The target is a STAS domain-containing protein from Sphingomonadaceae.

Target sequence: MPIRLFKRKAVLSGEVDVETAETLHAWLIEAPGRTIDLGGCTHIHPACVQVVLASGAPVLALPADADLHGWLAPLFSPD

Starting antibody Fv, numbered sequentially along each chain: VH: EVQLVQSGAEVKKPGASVKVSCKASGYTFTFFVMHWVRQAPGQGLEWMGRINPNSGSTNYAQKFQGRVTMTRDTSISTAYMELSRLRSDDTAVYYCARGQLFYWGQGTLVTVSS VL: QSVLTQPPSVSEAPRQRVTISCSGSSSNIEDNEVHWYQQLPGKAPKLLIYYDRPASAGVSDRFSGSKSGTSASLAISGLQSEDEADYYCAAEDLDTGRWVFGGGTKLTVL

Here is the predicted structure of the unmutated complex.
């Protein structure tokens, strides 16, 4: 599954599409105090990256996949 | 590069409090969970809790509920862990660690002795 | 006693394979991912395994993780003297959001 929702975290994995971004967004605004785990992702739609960056919810992990990690890590660094 | 630099070693008496700092650099401080983990001499790792640096909300291990306070100052990218009513079995190295504990601070030795 | 149970020590000869077990419950292992940390003497812990895969490109493919039911395993093949360390499993409890560590396993390469 591209997203698993638990009480306090969302775990994203595999290929994360725009429908997953919409699901994640709705879940994040439902309650405060939630975290996001991107460690299992192999592809992430840009809309999902935008949801994560704008949410105010902290990240537990960036993708372990080396190519995706290299693309994403700068977005989580100071400009 | 991601760095977590902690405050220096402390010696405390039983009943006192200690506040350990962890200054983050190399990333946007508010985007990642910060954890605190301790290790008593010759013992294993013990998770103490975590903080969302953006909101300040916390989740503490049951054992430390009521004695630990985790805070942060986002203007200086620094997380804090304060442990109160210290006793000798709180002697440990205290670590901050980011996210899923991939990046660790250097550790802060807190010694509690009379 | 820790929520996650590990053997206190394991040993094996160089170039052989060893496994380290981690037993927990449905709320921390069965429906969740397990992480493995290596701690060399005097050093901070290092994340080796995130889920069932290496945490980074710098982690040797000699390390692998697996999970079945409420148990997880770290396997180390081609044992080397520099693998002597303490190894910890860790997981997030799904009900509370709290993290737990196993008690640690000391690996000796004989």
């Amino acid at each position: 599954m591209p997203i698993r929702l638990f009480k306090r975290k969302a775990v994203l994995s595999g290929e994360v599409d725009v429908e997953t971004a919409e699901t994640l967004h709705a879940w994040l605004i439902e309650a405060p105090g939630r975290t996001i785990d991107l460690g299992g992702c192999t592809h992430i739609h840009p809309a999902c990256v935008q949801v994560v960056l704008a949410s105010g919810a902290p990240v537990l992990a960036l993708p372990a996949d080396a190519d995706l990690h290299g693309w994403l890590a700068p977005l989580f660094s100071p400009d | 590069e991601v760095q977590l630099v902690q405050s220096g070693a402390e010696v405390k008496k039983p009943g006192a409090s200690v506040k350990v700092s962890c200054k983050a650099s190399g990333y946007t401080f508010t985007f990642f969970v910060m954890h605190w983990v301790r290790q008593a001499p010759g013992q294993g790792l013990e998770w103490m809790g975590r903080i969302n640096p953006n909101s300040g909300s916390t989740n503490y291990a049951q054992k430390f509920q009521g004695r630990v306070t985790m805070t942060r100052d986002t203007s200086i990218s620094t997380a804090y862990m304060e442990l109160s009513r210290l006793r000798s079995d709180d002697t440990a190295v205290y670590y901050c660690a980011r996210g899923q504990l991939f990046y660790w601070g250097q550790g802060t030795l807190v010694t509690v002795s009379s | 006693q820790s929520v996650l149970t590990q053997p206190p020590s394991v040993s094996e000869a160089p170039r052989q394979r060893v496994t380290i077990s981690c037993s927990g419950s449905s709320s921390n292992i069965e429906d969740n991912e397990v992480h493995w940390y290596q701690q060399l003497p005097g050093k901070a812990p290092k994340l080796l395994i995130y889920y069932d895969r290496p945490a980074s490109a710098g982690v040797s493919d000699r390390f692998s993780g697996s999970k079945s039911g409420t148990s997880a395993s770290l396997a180390i093949s081609g044992l080397q003297s520099e693998d002597e360390a303490d190894y910890y499993c860790a997981a997030e409890d799904l009900d509370t959001g709290r993290w737990v560590f196993g008690g640690g396993t000391k690996l000796t390469v004989l």

All structures and binding effects described here are computed predictions, not measurements.

The first candidate swaps light-chain Y to R at position 50 and Y to Q at position 51, and predicted binding is greatly reduced. In the baseline, initially the starting design, both tyrosines hydrogen-bond to target D37, and Y50 also rests against target G39 and A61. Arginine could in principle pair with D37, but the variant cannot be placed reliably, and neither swap can be blamed individually.

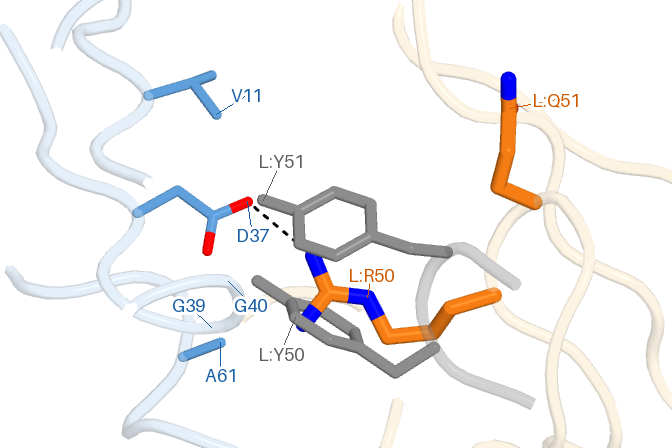
Light-chain Y50R and Y51Q near target D37, G39 and A61, with old side chains in gray, new ones in orange and target residues in blue. Dashes in these pictures mark polar contacts in a single prediction; the text goes by what most predictions agree on, which may be fewer bonds.

Next, heavy-chain F becomes H at position 31 and light-chain G becomes Y at position 97. The predicted outcome is a steep decline, with no dependable binding arrangement. F31 lies against target L53 and F76, a hydrophobic patch that may suit the smaller, more polar histidine poorly. G97 only grazes target R8, but a tyrosine there adds considerable bulk, so either swap could be responsible.

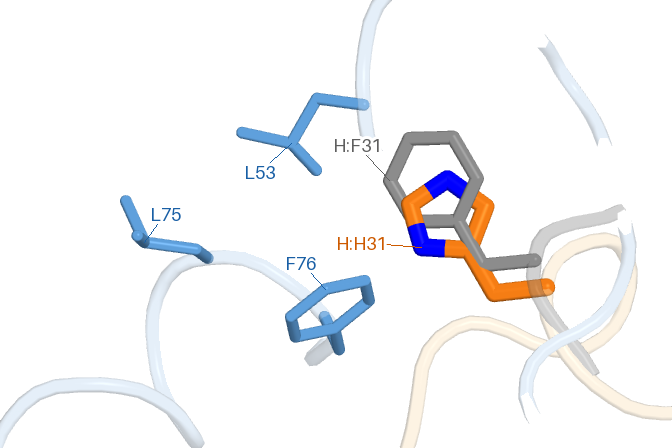
Heavy-chain F31H beside target L53, L75 and F76.

With heavy-chain Q to N at position 100 and light-chain E to L at position 92, we expect binding far weaker than the baseline's. Q100 contacts target L60 and shares a backbone hydrogen bond with it, while E92 forms a salt bridge with target K9. Leucine cannot supply that charge pairing, a possible cause, although the variant's placement is too uncertain to confirm it.

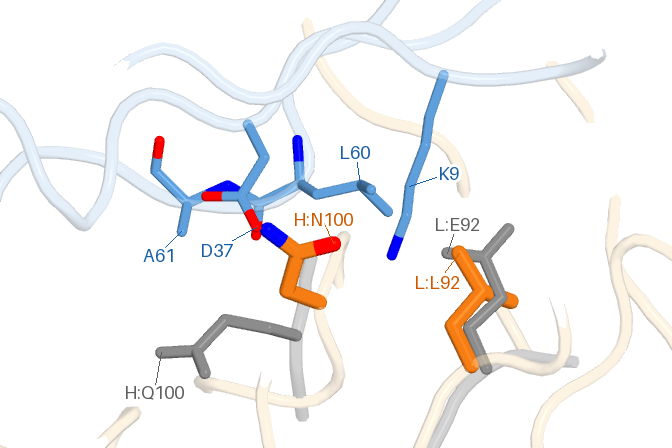
Heavy-chain Q100N and light-chain E92L, overlaid on the earlier pose, with target K9, D37, L60 and A61.

When heavy-chain Y changes to N at position 27 and light-chain L to K at position 94, binding probably deteriorates sharply. Y27 only brushes target F76, S77 and P78, whereas L94 leans on target F6. Lysine would bring positive charge toward a target segment already rich in it, including K7, R8 and K9. No trustworthy complex emerges to test this idea.

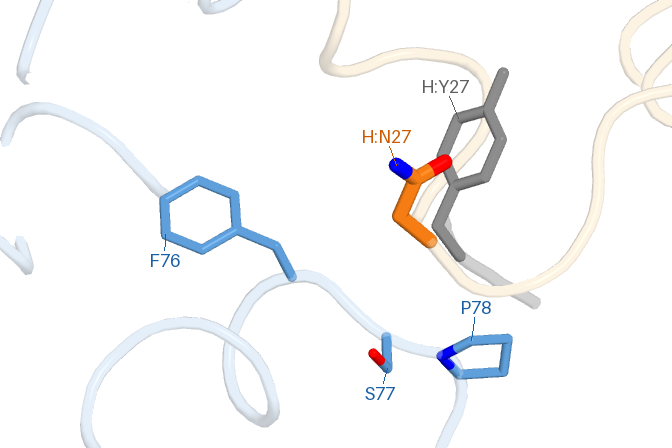
Heavy-chain Y27N, overlaid on the earlier pose, near target F76, S77 and P78.

A lone light-chain swap, Y to K at position 50, greatly reduces predicted affinity and leaves the binding mode unresolved. It removes the ring that covers target G39 and A61 and the hydroxyl that reaches D37. Taken with the arginine candidate, this suggests that a long, basic side chain fits poorly here despite the nearby acid.

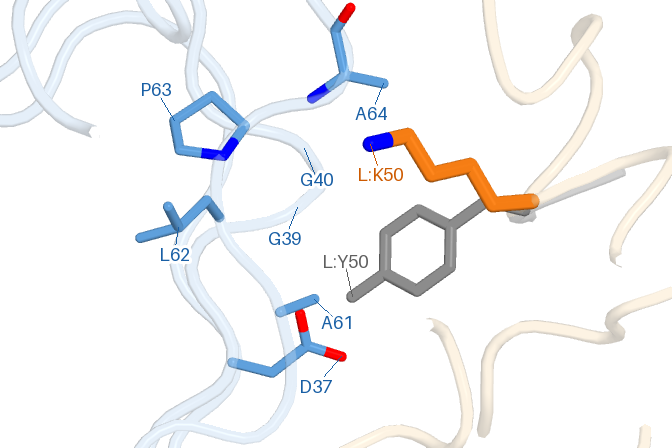
Light-chain Y50K, overlaid on the earlier pose, near target D37, G39 and A61.

Modelled binding is much reduced after heavy-chain Y to V at position 27 and light-chain D to M at position 31, again without a credible placement. The baseline contacts are modest: Y27 skims the target's C-terminal end, and the D31 backbone hydrogen-bonds to target R4. Y27 may support the shape of its own loop, and D31 may complement the basic target surface, but the pair does not separate these possibilities.

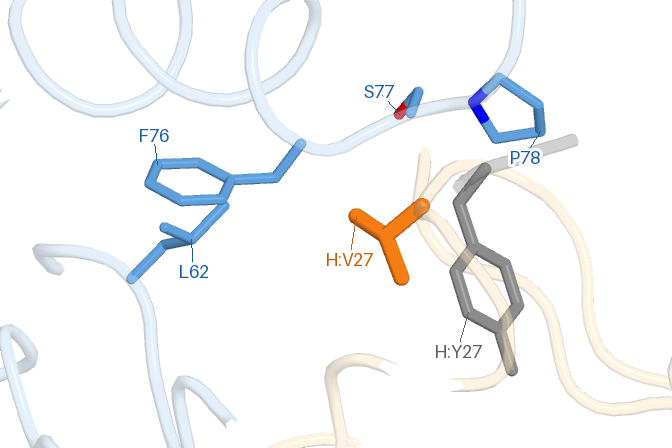
Heavy-chain Y27V with target L62, F76, S77 and P78.

The following candidate carries heavy-chain T to N at position 28 and light-chain R to D at position 53. The computed result is a large decline. T28 hydrogen-bonds to the backbone of target F76 and S77, and R53 lies against target A64. The charge reversal could be unfavorable on the side of the interface that holds target D37, but the variant's contacts cannot be established.

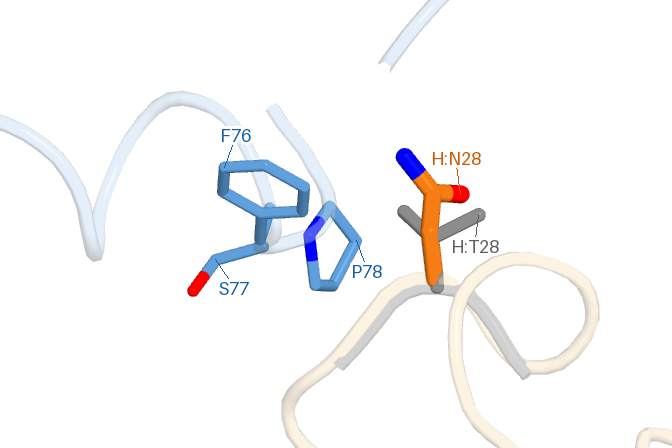
Heavy-chain T28N beside target F76, S77 and P78.

For light-chain L to G at position 94, we expect stronger binding than the baseline's. The leucine contact with target F6 gives way to a hydrogen bond between the backbones of G94 and target R8. Neighboring light-chain D95 now lies against target K7 and hydrogen-bonds with both K7 and R8. Glycine's small size and flexibility plausibly let CDR-L3 settle along this segment. The candidate becomes the baseline.

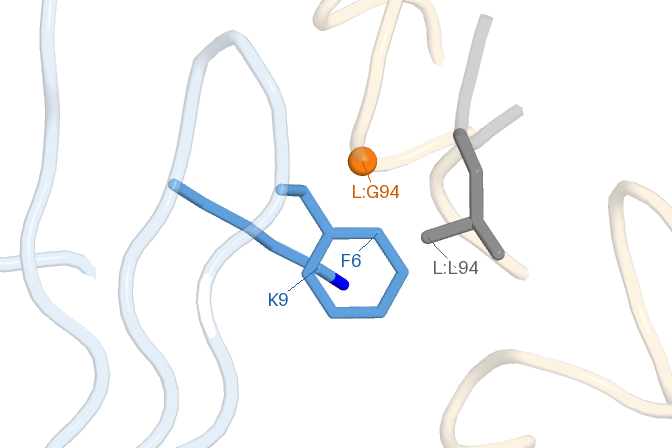
Light-chain L94G near target F6 and K9.

With heavy-chain F to Y at position 31 and Q to N at position 100, binding probably improves. Y31 preserves the aromatic contact with target L53 and F76 and the backbone bond to V59. N100 keeps its hold on target L60, gives up A61, and gains a hydrogen bond to D37, which the shorter amide seems well placed to reach. Neither swap is tested alone, but asparagine's tolerance here points toward light-chain E92L in the earlier decline. Both swaps are carried forward.

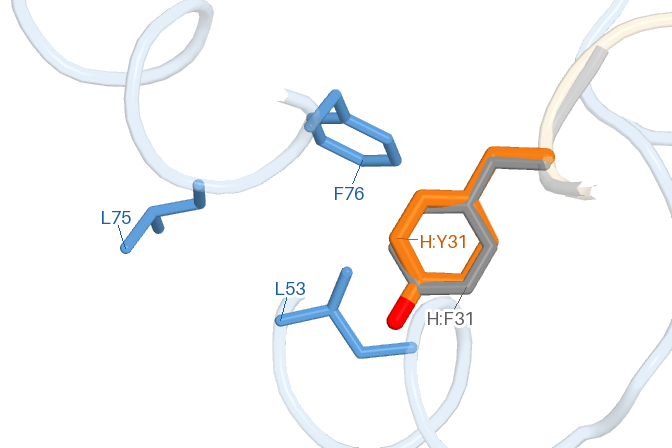
Heavy-chain F31Y beside target L53, L75 and F76.

Combining heavy-chain V to L at position 33 with light-chain N to D at position 32 is roughly neutral for predicted affinity. L33 still meets target P58 and L60 but loses the backbone bond to V59. D32 trades contact with target F6 for a salt bridge to K9. Elsewhere, heavy-chain N100 releases target D37, light-chain Y50 leaves G39, and light-chain R53 reaches A64. Gains and losses appear to cancel, and the baseline stands.

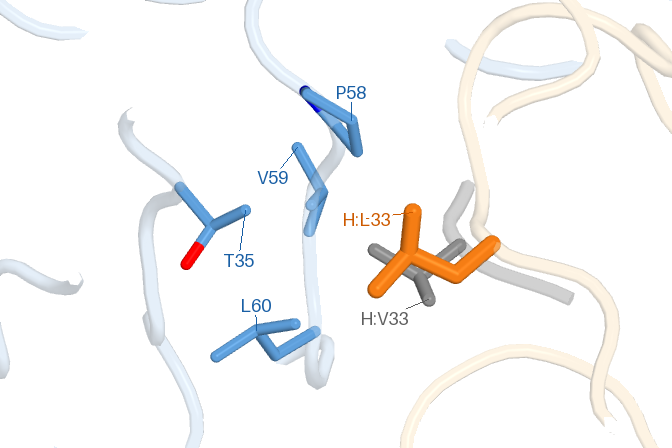
Heavy-chain V33L with target T35, P58, V59 and L60.

Predicted binding is reduced after returning light-chain G to L at position 94. Contact with target F6 comes back, but the backbone bond to R8 disappears, along with the grip of light-chain D95 on target K7. Heavy-chain V33 also loses its bond to target V59. This reversal supports the inference that close approach of the loop matters more than a hydrophobic contact from position 94.

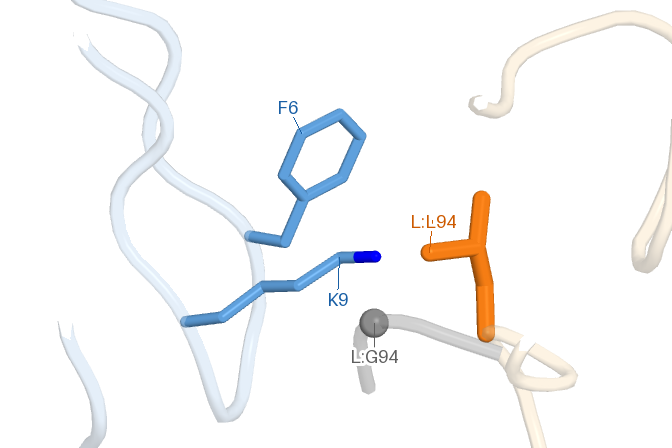
Light-chain G94L near target F6 and K9.

Heavy-chain V to L at position 33 is then made alone, and the computed outcome is a steep decline. As before, L33 touches target P58 and L60 without the V59 bond. Now heavy-chain Y31 also loses target L53, and light-chain D31 and G94 lose their bonds to target R4 and R8. Light-chain E33 gains a salt bridge with target K9 but sits near the like-charged D37. The longer side chain may shift the whole interface, an effect that light-chain N32D apparently offsets in the paired candidate.

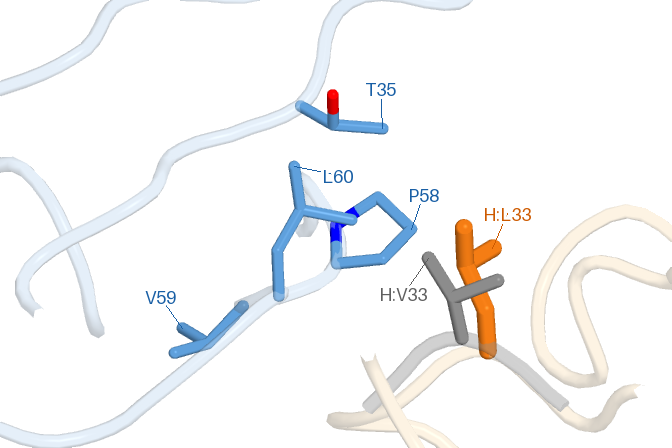
Heavy-chain V33L as a single swap, with target T35, P58, V59 and L60.

For light-chain T to V at position 96, we expect binding far weaker than the baseline's. Both residues make only glancing contact with target R8, so the direct contacts do not explain the drop. However, the backbone bonds from light-chain G94 to target R8 and from heavy-chain V33 to target V59 are lost. Since valine matches threonine in shape, the missing hydroxyl may help organize the loop.

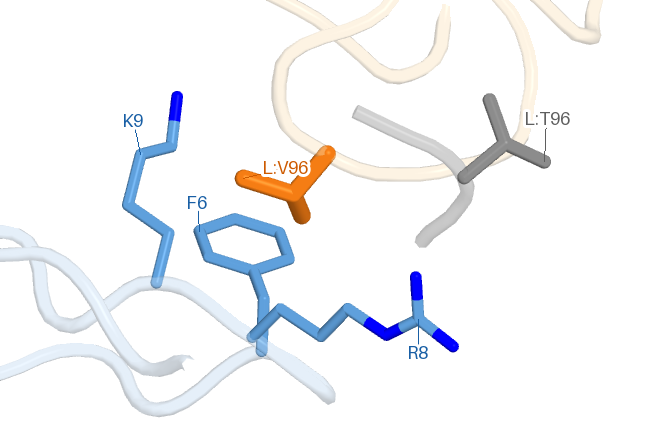
Light-chain T96V near target F6, R8 and K9, with the earlier binder overlaid on the new pose.

With heavy-chain T to W at position 28, binding probably remains about the same. W28 retains backbone hydrogen bonding with target F76 and S77 and spreads its ring over F76, S77 and P78. This edge of the site seems to accommodate bulk without rewarding it, and the baseline keeps threonine.

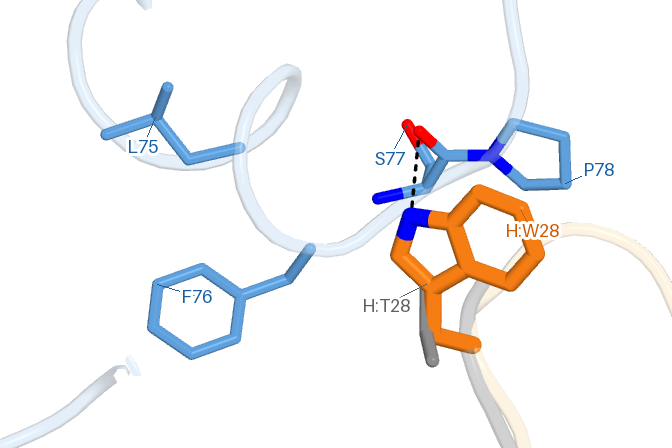
Heavy-chain T28W with target L75, F76, S77 and P78.

The light-chain swap of G to Y at position 94 greatly reduces predicted affinity. Like leucine, tyrosine reaches target F6 at the expense of the backbone bond to R8, and light-chain D95 again lets go of target K7. A bulky side chain here appears to hold the loop away from the target backbone.

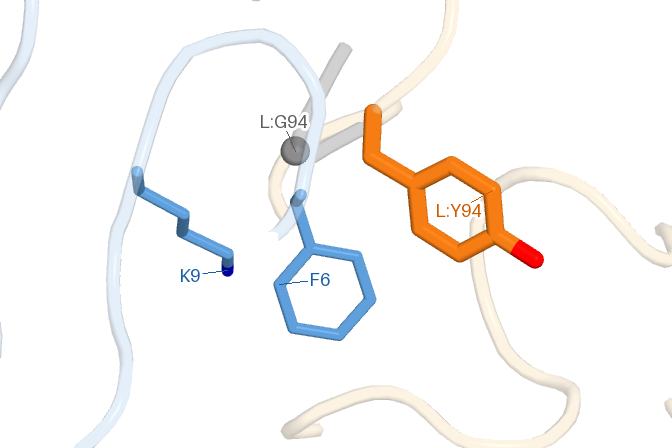
Light-chain G94Y near target F6 and K9.

Modelled binding is improved after light-chain Y to N at position 50 and Y to G at position 51. N50 keeps a hydrogen bond to target D37 while giving up the ring contacts with D37, G39 and A61. Position 51 has no persistent target contact in either the current baseline or the variant. Light-chain E33 now lies against target F6 and K9 and forms a salt bridge with K9. Light-chain E92 loses its own bridge to K9, and the bonds from light-chain D31 to target R4 and heavy-chain V33 to target V59 also go. Removing both rings may make room for this rearrangement, though the credit cannot be divided. The pair enters the baseline.

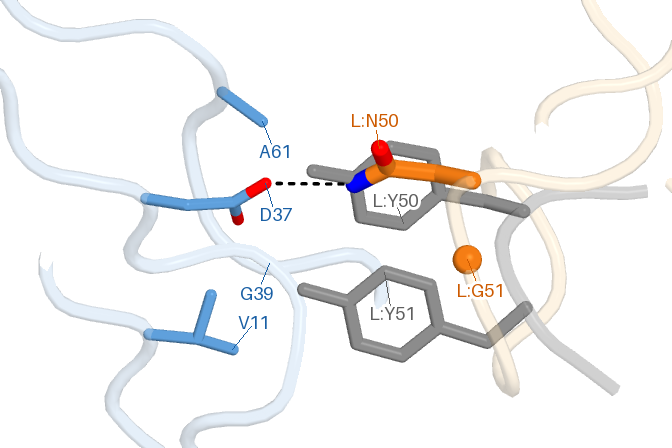
Light-chain Y50N and Y51G with target V11, D37, G39 and A61.

Heavy-chain G is then swapped to V at position 26, with essentially no predicted change in binding. G26 only skirts target S77 and P78, and V26 adds a hydrogen bond to S77 through its backbone. The new side chain appears to contribute little at this peripheral position, and the swap is not kept.

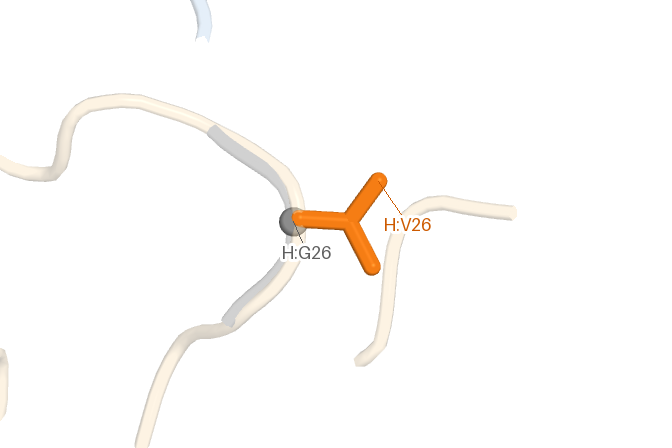
Heavy-chain G26V, with no target residue close enough to be drawn.

The best design overall carries heavy-chain F31Y and Q100N and light-chain Y50N, Y51G and L94G. Its interface is modelled with confidence, and its predicted binding is far stronger than the starting design's.

Final sequence: VH: EVQLVQSGAEVKKPGASVKVSCKASGYTFTYFVMHWVRQAPGQGLEWMGRINPNSGSTNYAQKFQGRVTMTRDTSISTAYMELSRLRSDDTAVYYCARGNLFYWGQGTLVTVSS VL: QSVLTQPPSVSEAPRQRVTISCSGSSSNIEDNEVHWYQQLPGKAPKLLINGDRPASAGVSDRFSGSKSGTSASLAISGLQSEDEADYYCAAEDGDTGRWVFGGGTKLTVL

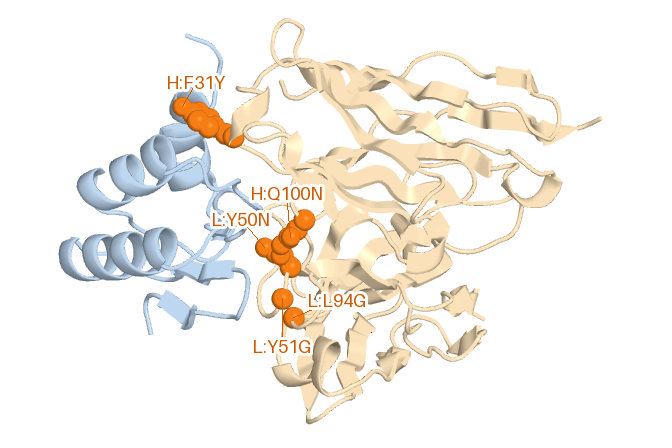
The final complex, with the target in pale blue, the binder in pale orange and side chains that differ from the start as orange spheres.

For the hydrophobic part of this target, the predictions favor aromatic residues at heavy-chain positions 31 and 32, covering target L53, V59, L62 and F76, and a compact valine at heavy-chain position 33 against target P58. Backbone hydrogen bonds from heavy-chain positions 28, 31 and 100 to target F76, V59 and L60 secure this region. Target D37 is served by short amides at heavy-chain position 100 and light-chain position 50, the latter beside a glycine at 51, and by a salt bridge from light-chain R53.

For the target's basic N-terminal segment, the predictions favor acidic partners: light-chain E33 for target R4 and K9, light-chain D52 for R4, and light-chain D95 for K7. Glycine at light-chain position 94 and threonine at 96 appear to keep the loop against target R8. The predictions disfavor bulk at light-chain position 94, valine at 96, a long basic residue at 50, and leucine introduced alone at heavy-chain position 33. Larger side chains at heavy-chain positions 26 and 28 bring no expected gain.